# Side-chain edits in a nanobody designed against a stress-response A/B barrel protein

The target was a stress-response A/B barrel domain-containing protein from Dikarya.

Target sequence: MVVIHIVLFQFQSGLATEVVDQACKSVLALKHRCIHPHTGNPYIVSFRGGKDHSPENKQHGISHGFVAEFESLADRDYYVSQDPVHLGLGKELDPLVEKVLVVDLTGDVV

Starting nanobody, numbered sequentially along the chain: QLQLVETGGGLVKPGGSLRLSCVVSGFTDKDAYYAWVRQAPGKELEWVSSIFDKNSFVYYEDSVKGRFTISTDNAKNTLYLQMSSLKPEDTAVYYCARRDIMENGGANFHWGQGTQVTVSS

This is the structural model for those sequences.
């Protein structure tokens, strides 16, 4: 059962472009840096993201979006609440982010 | 070249204690994952315990919780497994393993040679 984890960021105003770019690179690096404690191997199936360029004017301040994929709810739960690499990055990003929206769903199940 | 060497195995009676050591040599990044893994005769490899060294987060397989303690001593570049209340079911070759946690996706997973632990009356 594939789990899709969607995270949308609004970065604080006034941040240098390099700071935002590095933050985004750090988020994308989670795909390789997050490893499962039982196997010592990466467990995130995919992690993609980038800067918004939608012309529809419905961003409500969101500037960047990221989509992660997990093989199971258990892996998603570990990522969210226990993974020290993810939790550590979260602390580093807190002062850089004004708004975060998170939506989790099961792939192709409506 | 990174190398891991386990010591501290041996023969012990049920209820006894042992401390396994894994000395890490070579250049290492401090953002590392360590694990103890064991293999009993005729069985597959079984994960025992892990530690994420940077944050000191520790994890244990259910059957060893409360009996085993994983730790590191960075001044000595050593990973430990303190084992107590040992049971015959704990008899196995114990391996230490290390993986760098790297932002750019490069990964070096290294294993030691193993140390024998035998628990018998």

All structures and binding outcomes described here were predicted by computation, and none was measured in an assay.

## 1. D31Y and S50D

The first variant combined D31Y in CDR1 with S50D in CDR2, and the modelled interaction became far weaker. Binder Asp31 had formed a salt bridge with target Arg33, while binder Ser50 had rested against target Pro37 and hydrogen-bonded to its backbone. The variant could not be placed reliably. Tyrosine removed a complementary charge, and aspartate probably suited the snug site beside the proline poorly, but the two effects could not be separated.

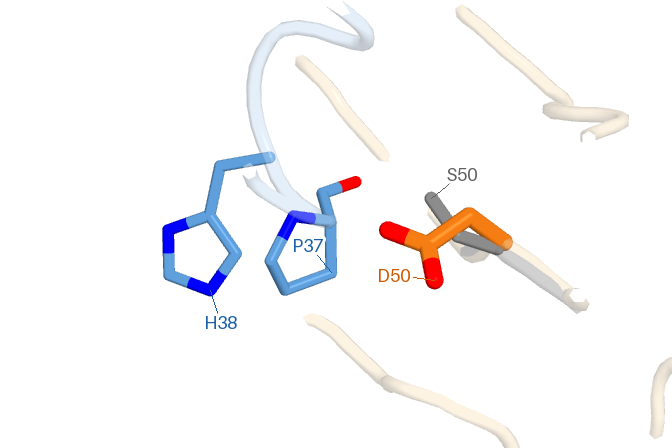
S50D beside target Pro37 and His38, with the variant laid onto the earlier pose (old side chain gray, new one orange, target residues blue). Throughout, dashed lines are the polar contacts of just the one model drawn; the text follows the consensus of the predictions, so the two can differ.

## 2. I101Y

The CDR3 edit I101Y was predicted to diminish binding greatly relative to the starting design. Binder Ile101 had nestled against target Arg33, Ile35 and Val85, a largely nonpolar surface if the arginine's hydrocarbon stem is included. No dependable arrangement emerged with tyrosine, suggesting that its long, rigid, hydroxyl-tipped side chain did not fit there.

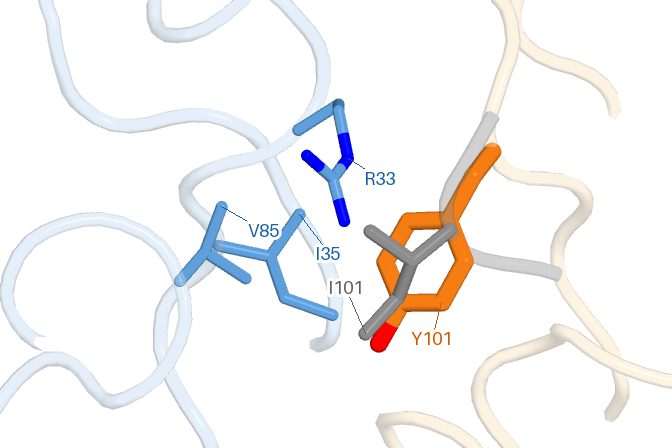
I101Y among target Arg33, Ile35 and Val85.

## 3. S50L and Y59I

Pairing S50L with Y59I in CDR2 left the modelled interaction much weaker. Both original residues had touched target Pro37, and binder Tyr59 had also reached target Tyr78 and hydrogen-bonded to the backbone of target Gln82. The variant's position was uncertain. Both edits removed a hydrogen-bonding hydroxyl, and leucine may also have crowded the target loop. The starting sequence remained the working design.

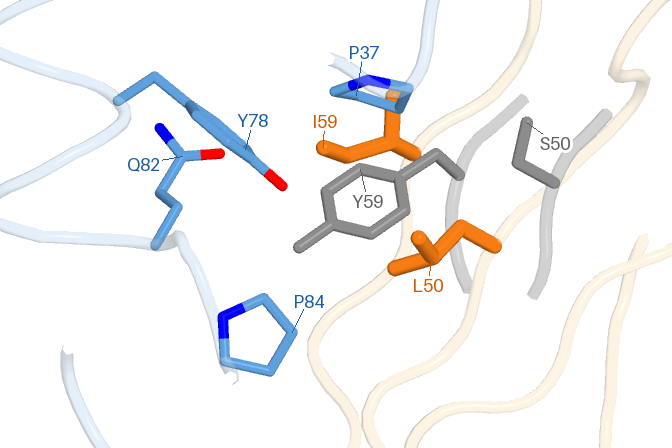
Y59I and S50L with target Pro37, Tyr78, Gln82 and Pro84.

## 4. G106P

G106P, in CDR3, was predicted to boost binding and entered the working design. Neither glycine nor proline made a steady target contact here, but the interface shifted elsewhere. Binder Asp53 replaced Asp31 as the salt-bridge partner of target Arg33, binder Tyr33 gained contact with target Thr39, and binder Phe57 reached target Val85. Binder Trp47 lost its contact and hydrogen bond with target Pro37. Proline restricts backbone motion and may have steadied CDR3, although the contacts alone did not explain the gain.

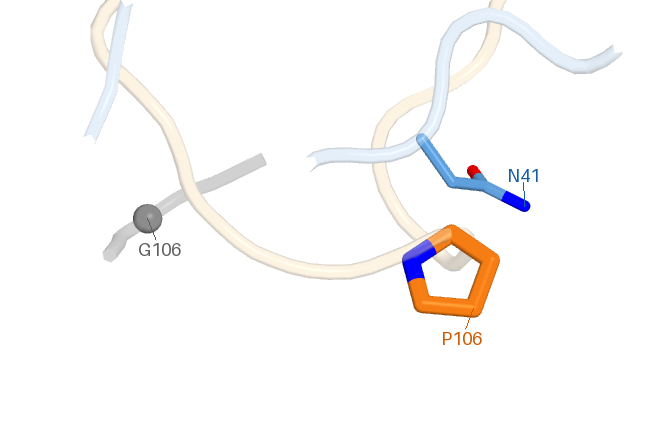
G106P near target Asn41, with the old binder laid onto the new pose.

## 5. K54R

With K54R in CDR2, predicted binding was essentially unchanged. Neither the working design's lysine nor the new arginine engaged the target consistently, so exchanging one positive side chain for another presumably altered little. The edit was not retained.

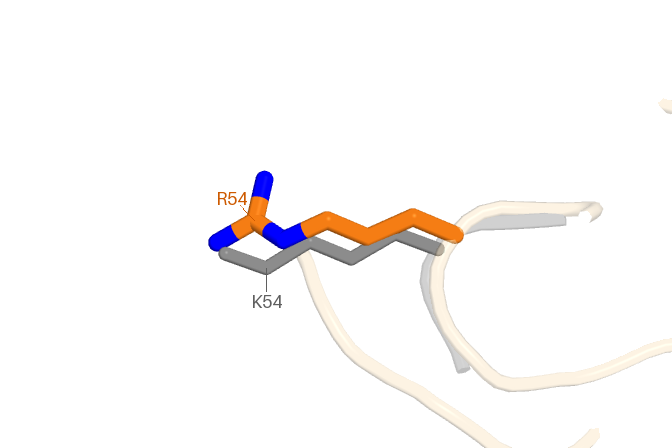
K54R, with no target residue close enough to be drawn.

## 6. F57W

The CDR2 edit F57W made the modelled interaction far weaker. Binder Phe57 had lain against target Pro84 and Val85, whereas tryptophan met Pro84 and Leu87. The salt bridge to target Arg33 reverted from binder Asp53 to Asp31, and binder Lys54 brought a like charge near that arginine. Binder Phe52 gained contact with target Pro84, but binder Tyr33 and Met102 lost target Thr39 and His32, respectively. The larger ring seemed to have nudged the nanobody into a poorer fit.

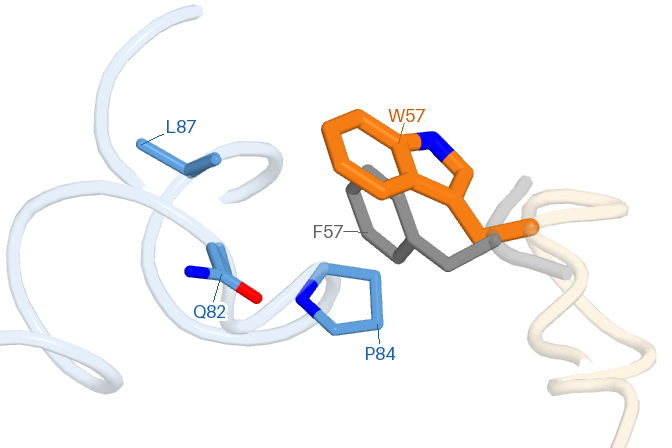
F57W with target Gln82, Pro84 and Leu87, the old binder laid onto the new pose.

## 7. D53T and M102S

D53T in CDR2 and M102S in CDR3 together were predicted to diminish binding sharply. Binder Asp53 had paired with target Arg33, and binder Met102 had leaned on target His32. No reliable complex was obtained. Threonine cannot form a salt bridge and serine lacks methionine's nonpolar reach, so either edit could have contributed.

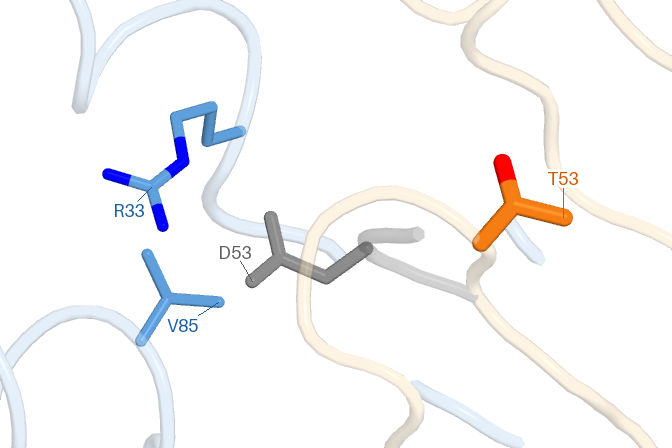
D53T near target Arg33 and Val85, with the variant laid onto the earlier pose.

## 8. F52Y and F57I

When F52Y and F57I were introduced into CDR2, the modelled interaction grew much weaker. Binder Phe52 had covered target Ile35 and Pro37, and binder Phe57 had covered target Pro84 and Val85. The new contacts could not be established. An added hydroxyl on one ring, loss of the other ring, or both may have spoiled the match to this hydrophobic patch.

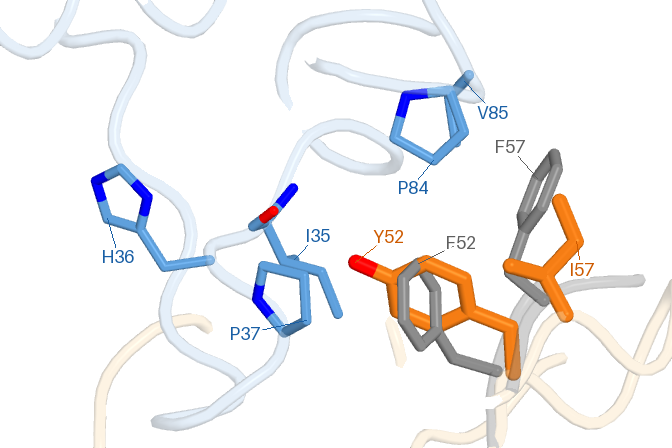
F52Y and F57I laid onto the earlier pose, with target Ile35, His36, Pro37, Pro84 and Val85.

## 9. F57V

The single edit F57V brought a large drop in predicted binding. Where binder Phe57 had spanned target Pro84 and Val85, valine was probably too short, and the variant had no well-defined placement. Taken with the tryptophan variant, this suggested that the site favored the size and flat shape of a phenyl ring over hydrophobicity alone.

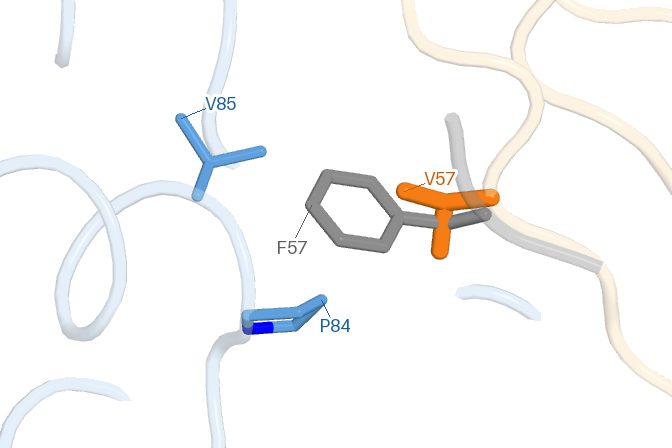
F57V laid onto the earlier pose, beside target Pro84 and Val85.

## 10. F52A and D53W

The adjacent CDR2 edits F52A and D53W weakened the modelled interaction severely. Alanine removed the ring that had met target Ile35 and Pro37, while tryptophan replaced the acidic partner of target Arg33 with neutral bulk. Because the complex was poorly defined, a cavity at one position and crowding at the next remained only possible explanations.

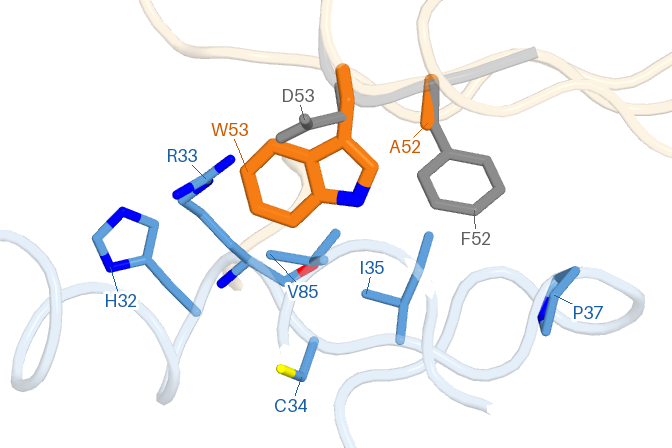
F52A and D53W laid onto the earlier pose, with target residues including Arg33, Ile35, Pro37 and Val85.

## 11. F52D and M102D

A variant carrying F52D in CDR2 and M102D in CDR3 was predicted to bind far more weakly. Binder Phe52 had offered nonpolar surface to target Ile35 and Pro37, as binder Met102 had to target His32. No trustworthy geometry resulted. Burying a carboxylate is costly, and the short aspartates probably could not replace those contacts.

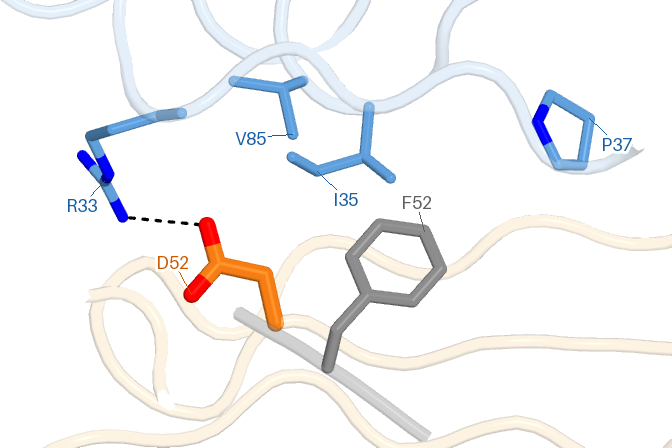
F52D with target Arg33, Ile35, Pro37 and Val85.

## 12. F52I and F57V

Combining F52I and F57V in CDR2 greatly diminished predicted binding. Both rings facing target Ile35, Pro37, Pro84 and Val85 gave way to smaller branched side chains, and the nanobody's orientation became uncertain. F57V alone had already caused a large loss, so little could be inferred about F52I. The working design still carried only G106P.

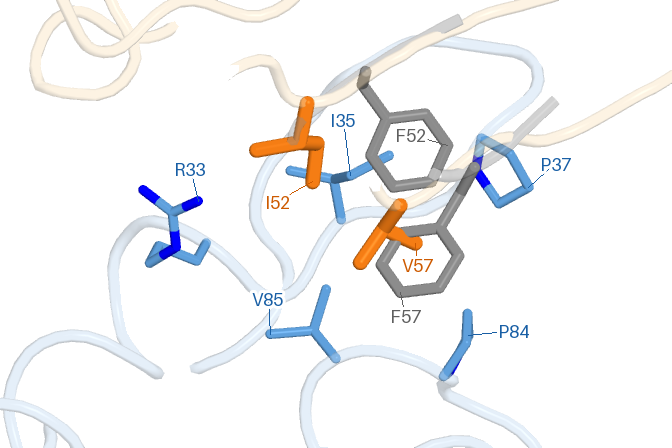
F52I and F57V with target Arg33, Ile35, Pro37, Pro84 and Val85.

## 13. G105E and F109L

With G105E and F109L in CDR3, the modelled interaction became stronger, and both edits were carried forward. Binder Gly105 had lacked a steady contact, whereas Glu105 hydrogen-bonded through its backbone to target His32. Binder Phe109 had rested on target Gly40, while leucine only grazed target Thr39, Gly40 and Asn41.

Elsewhere, binder Trp47 regained its hydrogen bond to the backbone of target Pro37, and binder Ser50 settled against that proline. Binder Asp31 took back the salt bridge from Asp53, while binder Tyr33 and Phe57 lost target Thr39 and Val85, respectively. Since the new bond from Glu105 used its main chain, loop shape may have mattered more than charge, though neither edit was tested alone.

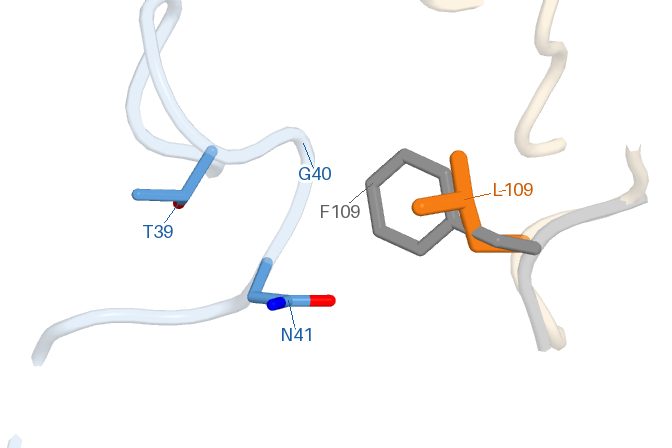
F109L with target Thr39, Gly40 and Asn41, the old binder laid onto the new pose.

## 14. S50F and E105L

S50F in CDR2 and E105L in CDR3 were predicted to diminish binding greatly. Binder Ser50 had hydrogen-bonded to the backbone of target Pro37, and the backbone of binder Glu105 to target His32. The variant could not be positioned with confidence. Leucine could in principle preserve a main-chain bond, making the bulky phenylalanine the likelier, though unproven, cause.

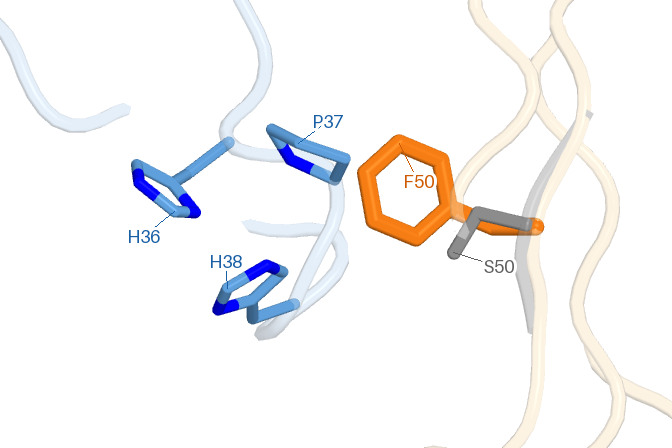
S50F laid onto the earlier pose, beside target His36, Pro37 and His38.

## 15. R99G

After the CDR3 edit R99G, the modelled interaction was far weaker. Binder Arg99 had lain along target Ile35 and hydrogen-bonded to target Asn41 and the Gly40 backbone. Glycine left the complex unresolved, plausibly because it removed both the nonpolar stem and the hydrogen-bonding tip while loosening the loop.

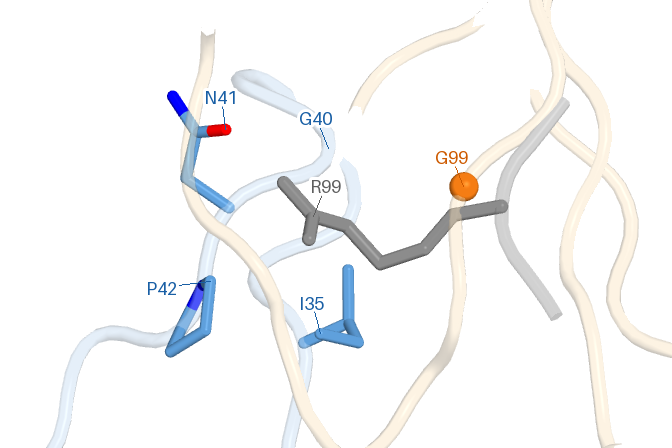
R99G laid onto the earlier pose, with target Ile35, Gly40, Asn41 and Pro42.

## 16. S50N and M102P

Introducing S50N in CDR2 with M102P in CDR3 caused a steep fall in predicted binding. Binder Ser50 had fitted against target Pro37, and the backbone of binder Met102 had hydrogen-bonded to target His32. No convincing arrangement was found. Asparagine, although polar, may have been too large, while proline removed a backbone amide hydrogen and may have distorted CDR3.

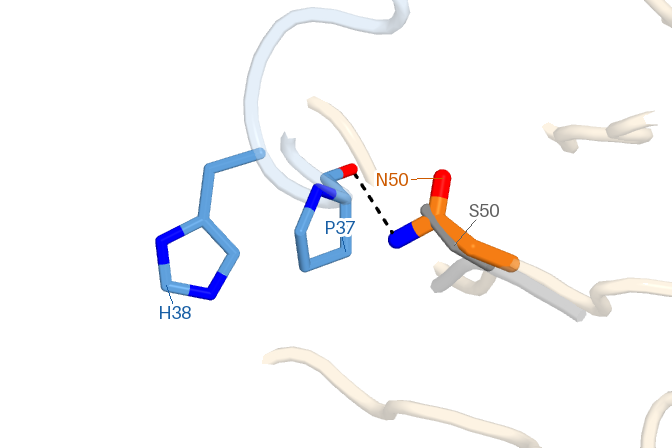
S50N beside target Pro37 and His38.

## 17. Y59M and I101L

Y59M in CDR2 and I101L in CDR3 were predicted to boost binding, and both joined the working design. Binder Met59 kept contact with target Pro37 but gave up the tyrosine's contact with target Tyr78 and its bond to the Gln82 backbone. Binder Ile101 had touched target Arg33, Ile35 and Val85; leucine stayed against Ile35 and hydrogen-bonded to Arg33 through its own backbone.

Elsewhere, binder Asn55 gained a hydrogen bond to the backbone of target Pro84, while binder Glu103 bonded to target Gln22 and met Ala29. The benefit may therefore have come from a resettling of the interface, and it could not be assigned to either edit alone.

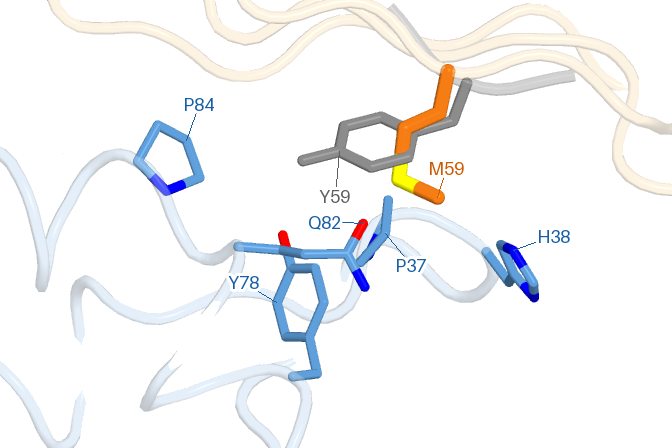
Y59M with target Pro37, His38, Tyr78, Gln82 and Pro84.

## The final design and what the predictions favored

The best design carried Y59M, I101L, G105E, G106P and F109L, and its modelled interaction was far stronger than that of the starting nanobody, with a confidently predicted interface.

Final sequence: QLQLVETGGGLVKPGGSLRLSCVVSGFTDKDAYYAWVRQAPGKELEWVSSIFDKNSFVMYEDSVKGRFTISTDNAKNTLYLQMSSLKPEDTAVYYCARRDLMENEPANLHWGQGTQVTVSS

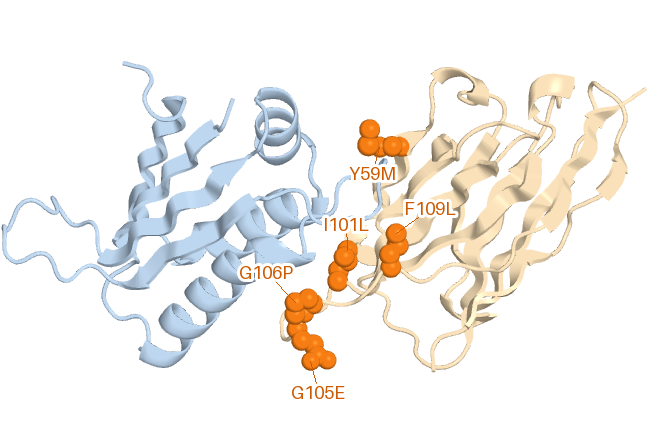
The final complex, with the target pale blue, the binder pale orange and side chains differing from the start as orange spheres.

The predictions favored a close fit around the target loop from Ile35 to Asn41. Binder Tyr33, Trp47, Ser50 and Arg99 hydrogen-bonded to its backbone, while binder Phe52 and Phe57 covered the hydrophobic patch formed by target Ile35, Pro37, Pro84 and Val85. Single edits supported keeping binder Phe57 and Arg99. Support for the small, polar Ser50 and aromatic Phe52 came only from paired edits, and Tyr33 and Trp47 were never varied.

They also favored an acidic partner for target Arg33, an aliphatic residue at binder position 101, proline at 106, and a CDR3 backbone able to hydrogen-bond to target His32. Binder positions 59 and 109 did not need aromatic rings. The changes to avoid, on these predictions, were enlarging binder Ser50, replacing either CDR2 phenylalanine, removing the Arg99 side chain and placing tyrosine at position 101.